# Substitutions in a nanobody directed at a Bradyrhizobium DUF3168 protein

The target was a DUF3168 domain-containing protein from Bradyrhizobium, and the binder was a 123-residue nanobody (VHH).

Target sequence: MSDTPVLATFPATIQLTAQHVADQIIAAFEGGSNYWIEEVTPKKGRELAKERPWYACPNVWSGDFLIEIKVQEDKAYELTPASIKTGLDYLSKQAASRIAEIVEENGDAETGDVFLQACLFGDIVYG

Starting nanobody: EVQLVESGGGLVQPGGSLRLSCAASGFTLVSYGVSWVRQAPGKGLEWIGTIYGIVSWWYNPSLKSLVTISRDNSKNTLYLQMNSLRAEDTATYYCAATENLSSASSIGALDYWGQGTTVTVSS

Folding the sequences together gives this model.
Amino acid sequence: MSDTPVLATFPATIQLTAQHVADQIIAAFEGGSNYWIEEVTPKKGRELAKERPWYACPNVWSGDFLIEIKVQEDKAYELTPASIKTGLDYLSKQAASRIAEIVEENGDAETGDVFLQACLFGDIVYG
Amino acid sequence: EVQLVESGGGLVQPGGSLRLSCAASGFTLVSYGVSWVRQAPGKGLEWIGTIYGIVSWWYNPSLKSLVTISRDNSKNTLYLQMNSLRAEDTATYYCAATENLSSASSIGALDYWGQGTTVTVSS
């Protein structure tokens, strides 16, 4: 790391909207995460969608959703509202530049993939 | 070459059930958006439901209780299970696909169409 001393430490407040989440989910489901996900199944919350596809609707992500992420025949994970907190905790500590990409809306498919993995695993497991 | 072939249509009595198949070749189901669409005699196209690559099913709300879409990735085949069939379900049933996943539930955005399979519900 750098030999330069820390000049300052300061707190900041970052606000993440349901639209920011929807945008990252779109990036992941439509390309970024296809290399490790076998199937995505909404168990709860799809009924809140006002438009198609359901995962593009911010209403889903602001609700009490439960989304099954199947990676193998007998291996699946659950994405829930608590997963968002897990993801933000990981990103703020390990990849803060990704938070900037999300809130500034200048990320790509990899941004979505990293966001999804952080939410599901609290880590980057694939890729 | 992208191809879709529907099968499983035929004559069925009211109240009966039928499972249609859509065999895909030239692409994998996980990389395209694919929809089931039907056309009753003398009517326009009616969207039934869509699979968005790896994302499972979105259904036309008016048909949700009557149909179930499933797939078998090892056979690259999509299925439409229809139950409690009525005379008004008589139609030609198509599967159709596009590389543009977010548009796959819009009939106008579907680029590749099968020839269709006809279901007749009659006593």

The site on the target comprised a strand (E38 to P42), helical residues (F29, E30, R46, W54, Y55) and loop residues (N34, I37, R52, P53). Numbering is sequential along each chain and follows no antibody scheme. All structures and effects on binding were computed predictions, not laboratory measurements. Each candidate was compared with its parent, the best design at that point.

## 1. W58E

In the starting binder, W58 of CDR2 lay against target R46, A49, R52 and W54. The predicted effect of W58E on binding was a large improvement, and the candidate became the parent. The glutamate kept only the contacts with target R52 and W54. A small acidic side chain probably suited this arginine-bearing patch better than a bulky indole, although no salt bridge appeared in this structure.

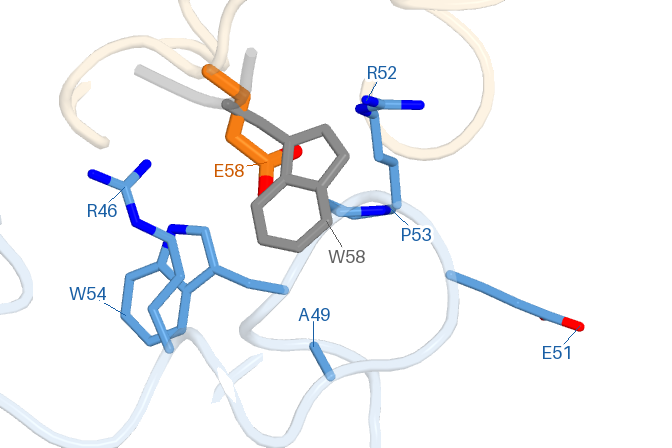
W58E, with the old side chain in gray, the new one in orange, and target residues including R46, R52 and W54 in blue. In every panel, a dashed line is a polar contact in that particular model; only those that persist from model to model count as bonds in the text.

## 2. L101R

L101 in CDR3 rested on target E30. For the binder carrying L101R, modelled association was disfavored relative to the parent, which was retained. The arginine kept the contact and added a hydrogen bond to the backbone of target E30. The cost of desolvating and ordering a long, charged side chain may have outweighed that bond.

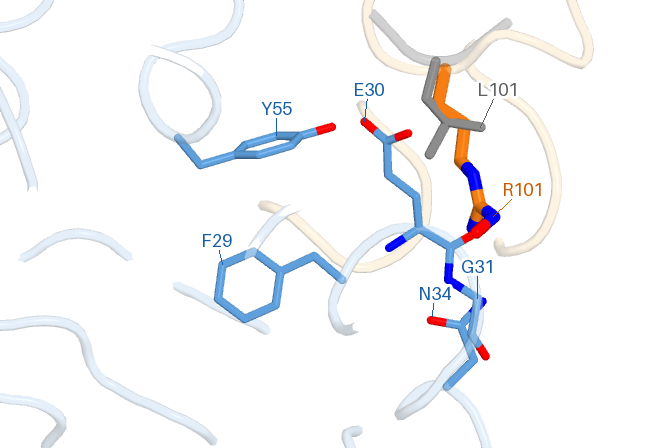
L101R beside target F29, E30, N34 and Y55.

## 3. V30K

V30 in CDR1 only grazed target N34. Binding after V30K was predicted to improve, and the substitution was carried forward. The lysine lay along target N34 and hydrogen-bonded to the backbones of N34 and I37. Binder N73 gained hydrogen bonds to target E38, while binder S102 lost contact with target P53. Lysine probably helped by reaching carbonyl groups with a donor that valine lacks.

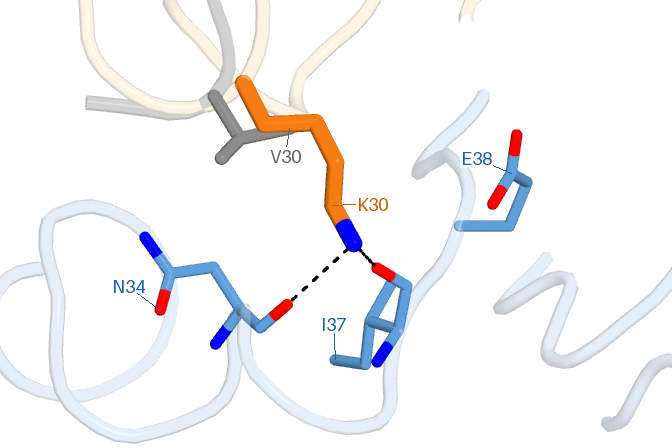
V30K with target N34, I37 and E38.

## 4. I54V

I54 in CDR2 sat among target F29, N34, I37 and V40, and its backbone hydrogen-bonded to that of V40. With I54V, computed affinity was neither raised nor lowered appreciably, and the parent stayed. Valine lost the packing against target V40 but preserved the backbone bond and the other contacts, suggesting that isoleucine's extra carbon contributed little.

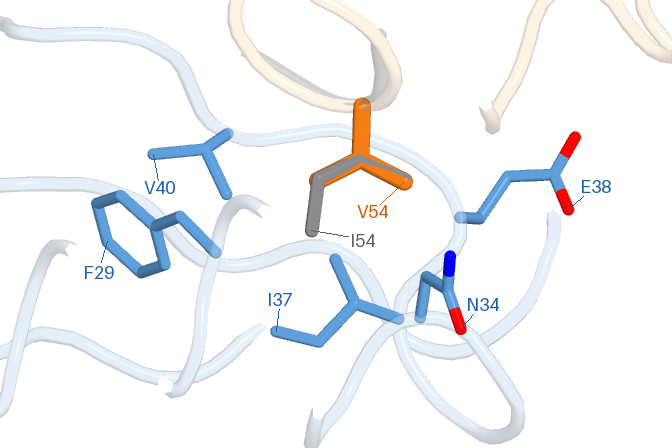
I54V among target F29, N34, I37 and V40.

## 5. I54L

I54L exchanged the same isoleucine, in contact with target F29, N34, I37 and V40, for its isomer. The predicted effect on binding was a reduction, and the candidate was set aside. Leucine kept the same partners as valine had, so contacts did not explain the difference. Branching at the β-carbon, shared by isoleucine and valine, may have favored the extended backbone that pairs with the target strand.

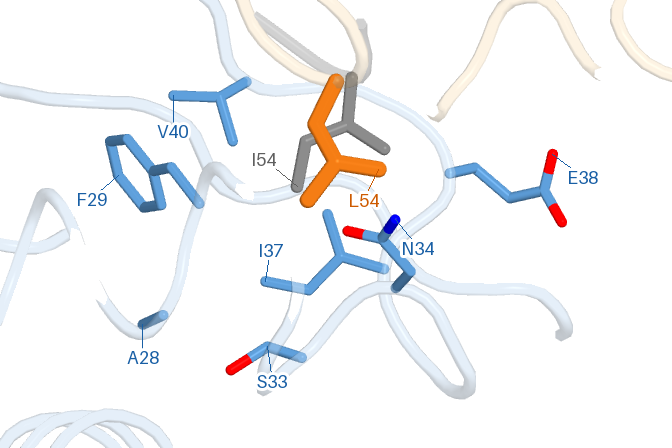
I54L among target F29, S33, N34, I37 and V40.

## 6. S56P

S56 in CDR2 touched and hydrogen-bonded to target E39, and bonded to the backbone of target V40 through both its own backbone and its hydroxyl. With S56P, modelled association was strongly disfavored, and serine was retained. Proline touched target V40 and P42 but made none of these bonds. It has neither an amide hydrogen nor a hydroxyl, so it probably broke the strand pairing. New hydrogen bonds from binder K30 to target N34 and binder S105 to target R52 did not compensate.

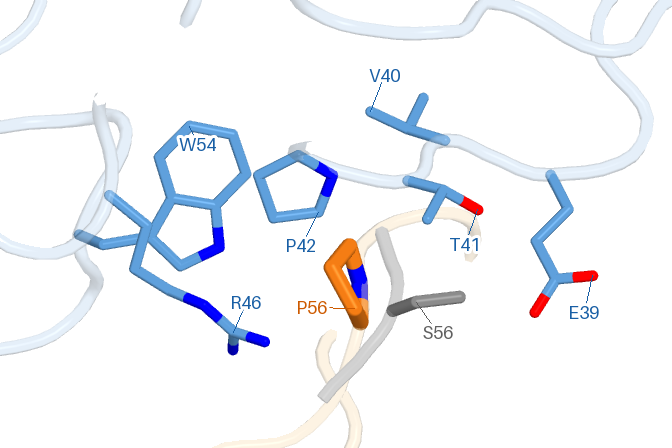
S56P alongside target E39, V40, T41 and P42.

## 7. I54F

I54F placed an aromatic ring where isoleucine had met target F29, N34, I37 and V40. Predicted binding was greatly reduced, and the parent stood. Phenylalanine kept those contacts and added target S33, while binder S56 and S102 gained packing. However, the S56 hydroxyl and binder N73 lost their bonds to the target backbone at V40 and E38, respectively. The ring may have fitted only by displacing its neighbors.

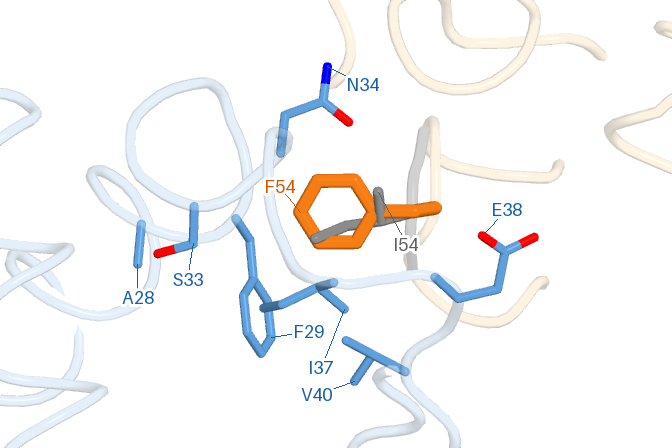
I54F among target F29, S33, N34, I37 and V40.

## 8. W57P

W57 in CDR2 leaned on target E39, and its backbone hydrogen-bonded to target R46. W57P raised the computed affinity, and this candidate became the parent. Proline itself scarcely reached target E39, but salt bridges formed between binder K30 and target E38 and between binder E58 and target R46. The backbone of binder Y59 also bonded to target R52. Binder E58 lost its packing on target R52, and binder N73 its bond to the target E38 backbone. Proline may have held CDR2 in a shape that positioned other residues better.

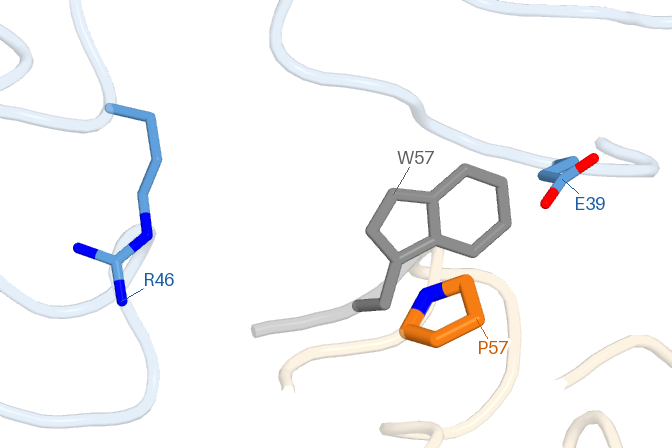
W57P near target E39 and R46.

## 9. L101D

L101D put an acidic residue in place of the CDR3 leucine resting on target E30. Judged against the new parent, the predicted effect was a reduction in binding, so leucine stayed. Aspartate still touched target E30, and the backbone of binder S102 gained a hydrogen bond to that residue. Repulsion between carboxylates and the loss of nonpolar surface were plausible causes.

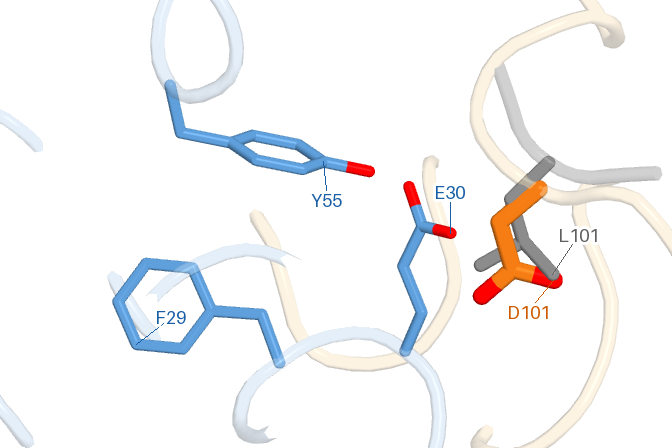
L101D beside target F29, E30 and Y55.

## 10. I54L

I54L was repeated in the parent containing P57, where isoleucine still contacted target F29, N34, I37 and V40. Modelled association was disfavored, and the substitution was not kept. Leucine again lost the packing against target V40, and target E38 lost both its salt bridge with binder K30 and its backbone bond with binder R71. The altered branching may have shifted the binder against the strand.

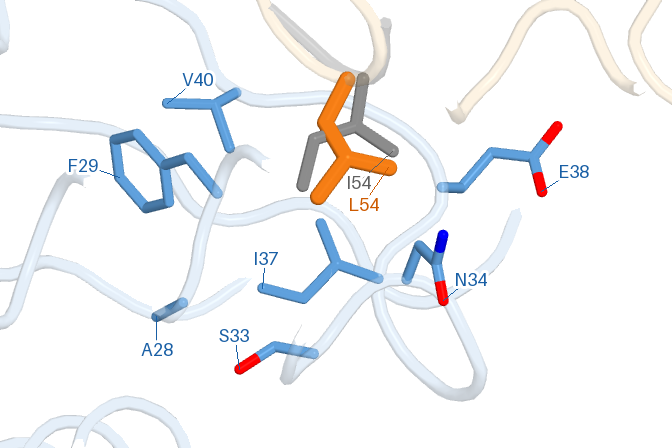
I54L with target F29, N34, I37, E38 and V40.

## 11. Y59M

Y59 in CDR2 engaged target R52 through a hydrogen bond from the binder backbone. Binding after Y59M was predicted to be essentially unchanged, and tyrosine was retained. Methionine made only marginal contact with target R52, and the links from binder K30 and R71 to target E38 disappeared. The aromatic ring therefore seemed dispensable, and losing those links did not necessarily carry a penalty.

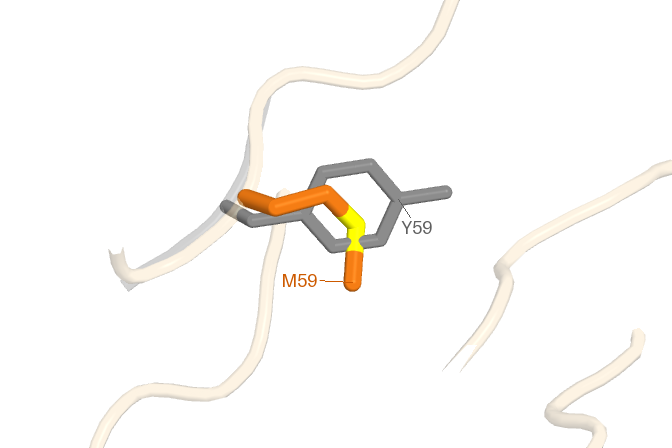
Y59M, with no target residue near enough to be drawn.

## 12. L101R

L101R again replaced the leucine lying against target E30, now in the parent containing K30 and P57. Computed affinity was lowered, and the parent was kept. Arginine once more touched target E30 and bonded to its backbone. Since both charges had fared worse than leucine, the position appeared to prefer a nonpolar side chain despite its acidic neighbor.

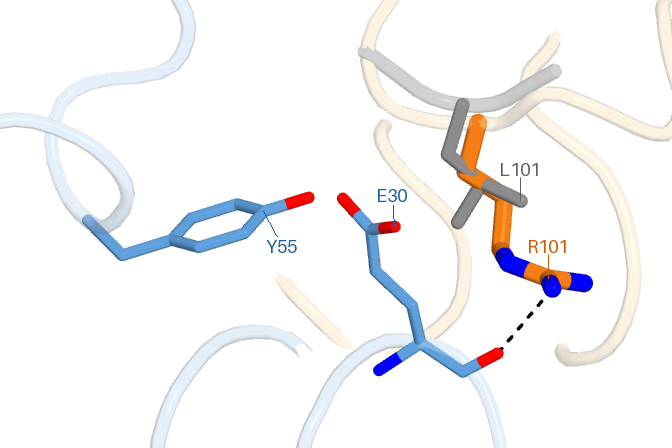
L101R beside target E30 and Y55.

## 13. I54V

I54V shortened the current parent's isoleucine, which touched target F29, N34, I37 and V40. The predicted effect on binding was neutral, and isoleucine remained. As before, valine gave up packing against target V40 while holding the backbone bond, consistent with either β-branched hydrophobic residue being adequate.

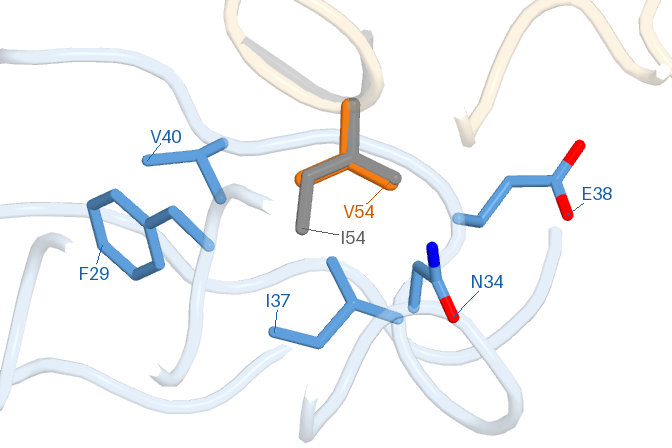
I54V with target F29, N34, I37, E38 and V40.

## 14. S56P

In the current parent, S56 lay against target E39 and T41 and bonded to the V40 backbone through its main chain and hydroxyl. For the binder carrying S56P, modelled association was strongly disfavored, and the candidate was dropped. Proline touched target V40 and P42 without those bonds, and binder Y59 lost its bond to target R52. Added packing by binder I54 and E58 apparently could not replace the strand pairing.

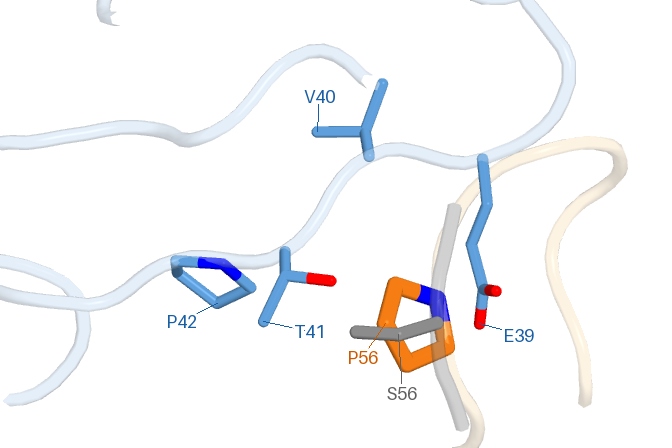
S56P alongside target residues E39 to P42.

## 15. G33S

G33 in CDR1 had no consistent contact with the target. Predicted binding after G33S was reduced, so glycine stayed. Serine made no stable contact either, but binder Y52 lost its packing against target Y55, while binder E58 gained a salt bridge with target R52. The effect was probably indirect, perhaps through the added side chain crowding CDR2.

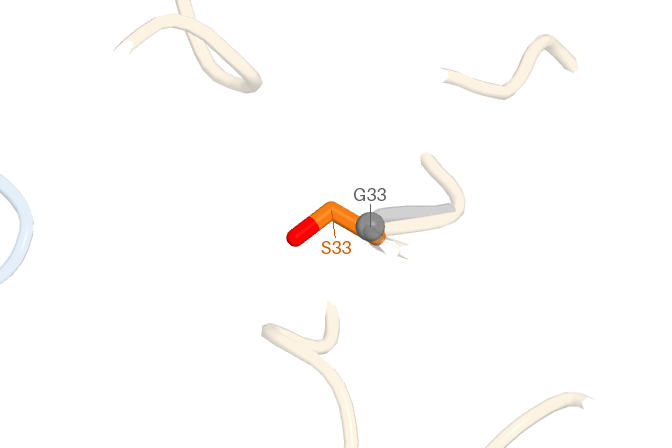
G33S, with no target residue close enough to be shown.

## 16. V55F

V55 in CDR2 nestled against the aromatic target residues F29, W54 and Y55. V55F sharply lowered the computed affinity and was not carried forward. Phenylalanine kept these partners and added target V40, and binder R71 and N73 gained polar contacts with the strand. However, binder K30 lost its salt bridge, and binder W47 and Y52 lost their packing on target R52 and P53, respectively. The ring was probably too large to fit without reseating the binder.

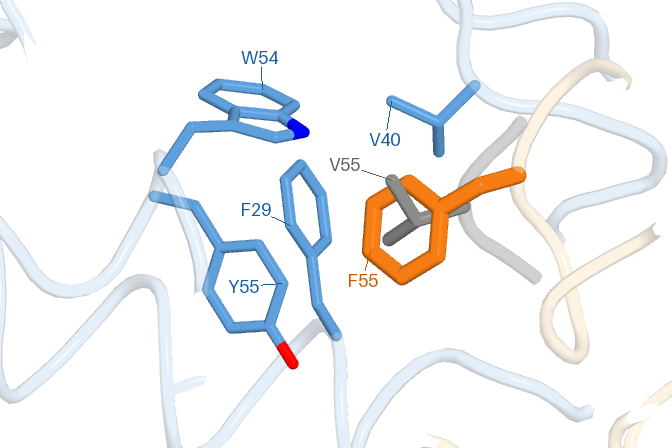
V55F among target F29, V40, W54 and Y55.

## 17. I54W

I54W introduced the largest side chain where isoleucine had contacted target F29, N34, I37 and V40. The predicted effect was a large reduction in binding, and the parent stood. Tryptophan kept the backbone bond and hydrogen-bonded to target N34, but no longer lay against target F29 or V40. Binder K30, Y59 and N73 lost hydrogen bonds, although binder V55 and E58 gained contacts. The indole appeared too bulky for this hydrophobic patch.

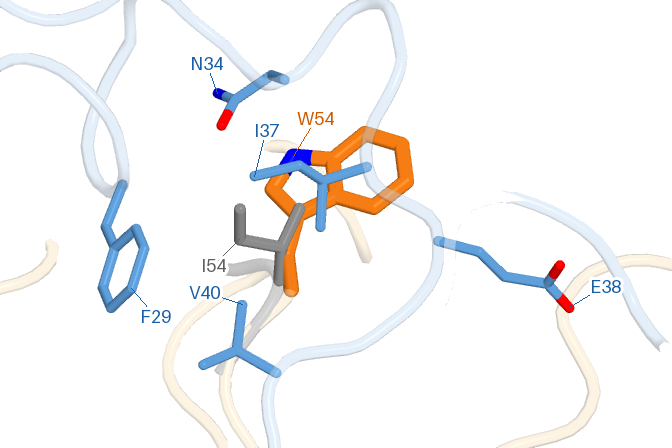
I54W among target F29, N34, I37 and V40.

## 18. I54F

I54F was repeated in the current parent, replacing the isoleucine seated against target F29, N34, I37 and V40. Modelled association was strongly disfavored, and isoleucine was retained. The ring again added target S33, and binder V55 and E58 gained packing, but binder S56 lost contact with target E39 and binder Y59 its bond to target R52. As before, extra bulk seemed to disturb the neighboring interactions.

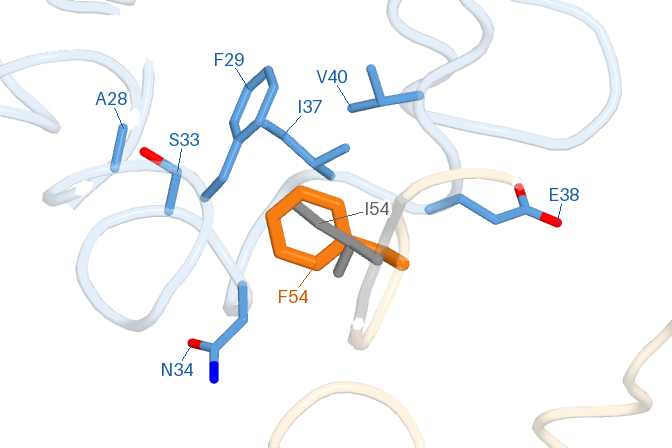
I54F with target F29, S33, N34, I37, E38 and V40.

## Final design and preferences of the target

The best design carried V30K, W57P and W58E. Its predicted binding was far better than that of the starting nanobody, and its interface was modelled with confidence.

Final nanobody: EVQLVESGGGLVQPGGSLRLSCAASGFTLKSYGVSWVRQAPGKGLEWIGTIYGIVSPEYNPSLKSLVTISRDNSKNTLYLQMNSLRAEDTATYYCAATENLSSASSIGALDYWGQGTTVTVSS

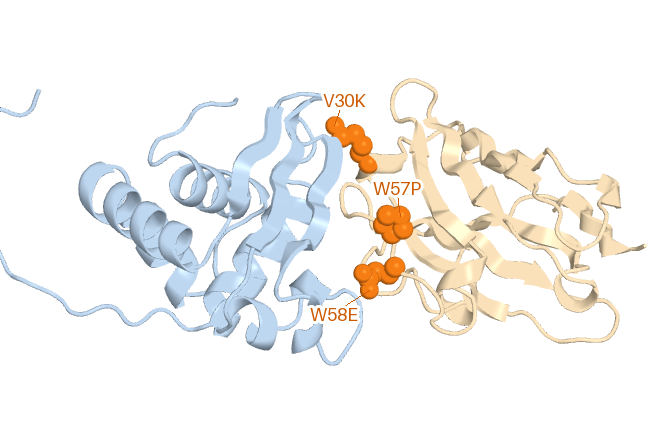
The final complex, with the target in pale blue, the binder in pale orange and the side chains that differ from the start as orange spheres.

The predictions favored an interface centered on CDR2, with the backbones of binder positions 54 and 56 paired to target V40. They preferred isoleucine or valine at 54, a compact valine at 55 against the target's aromatic cluster, and serine at 56 with its amide and hydroxyl available for bonding. Proline at 57 and glutamate at 58, the latter facing target R46, each outperformed tryptophan.

Around this core, the predictions favored lysine at binder position 30, reaching target N34, I37 and E38, along with glycine at binder position 33 and leucine at 101. Binder W47, Y52, R71 and N73 also contacted the target but were not varied, and position 59 tolerated methionine.

The binder changes predicted to weaken binding were aromatic rings at 54 or 55 and proline at 56, all severely, and also leucine at 54, serine at 33 and either charge at 101. Several of these added contacts, so side chains that fitted the available space and preserved the strand pairing appeared to matter more than touching more of the target.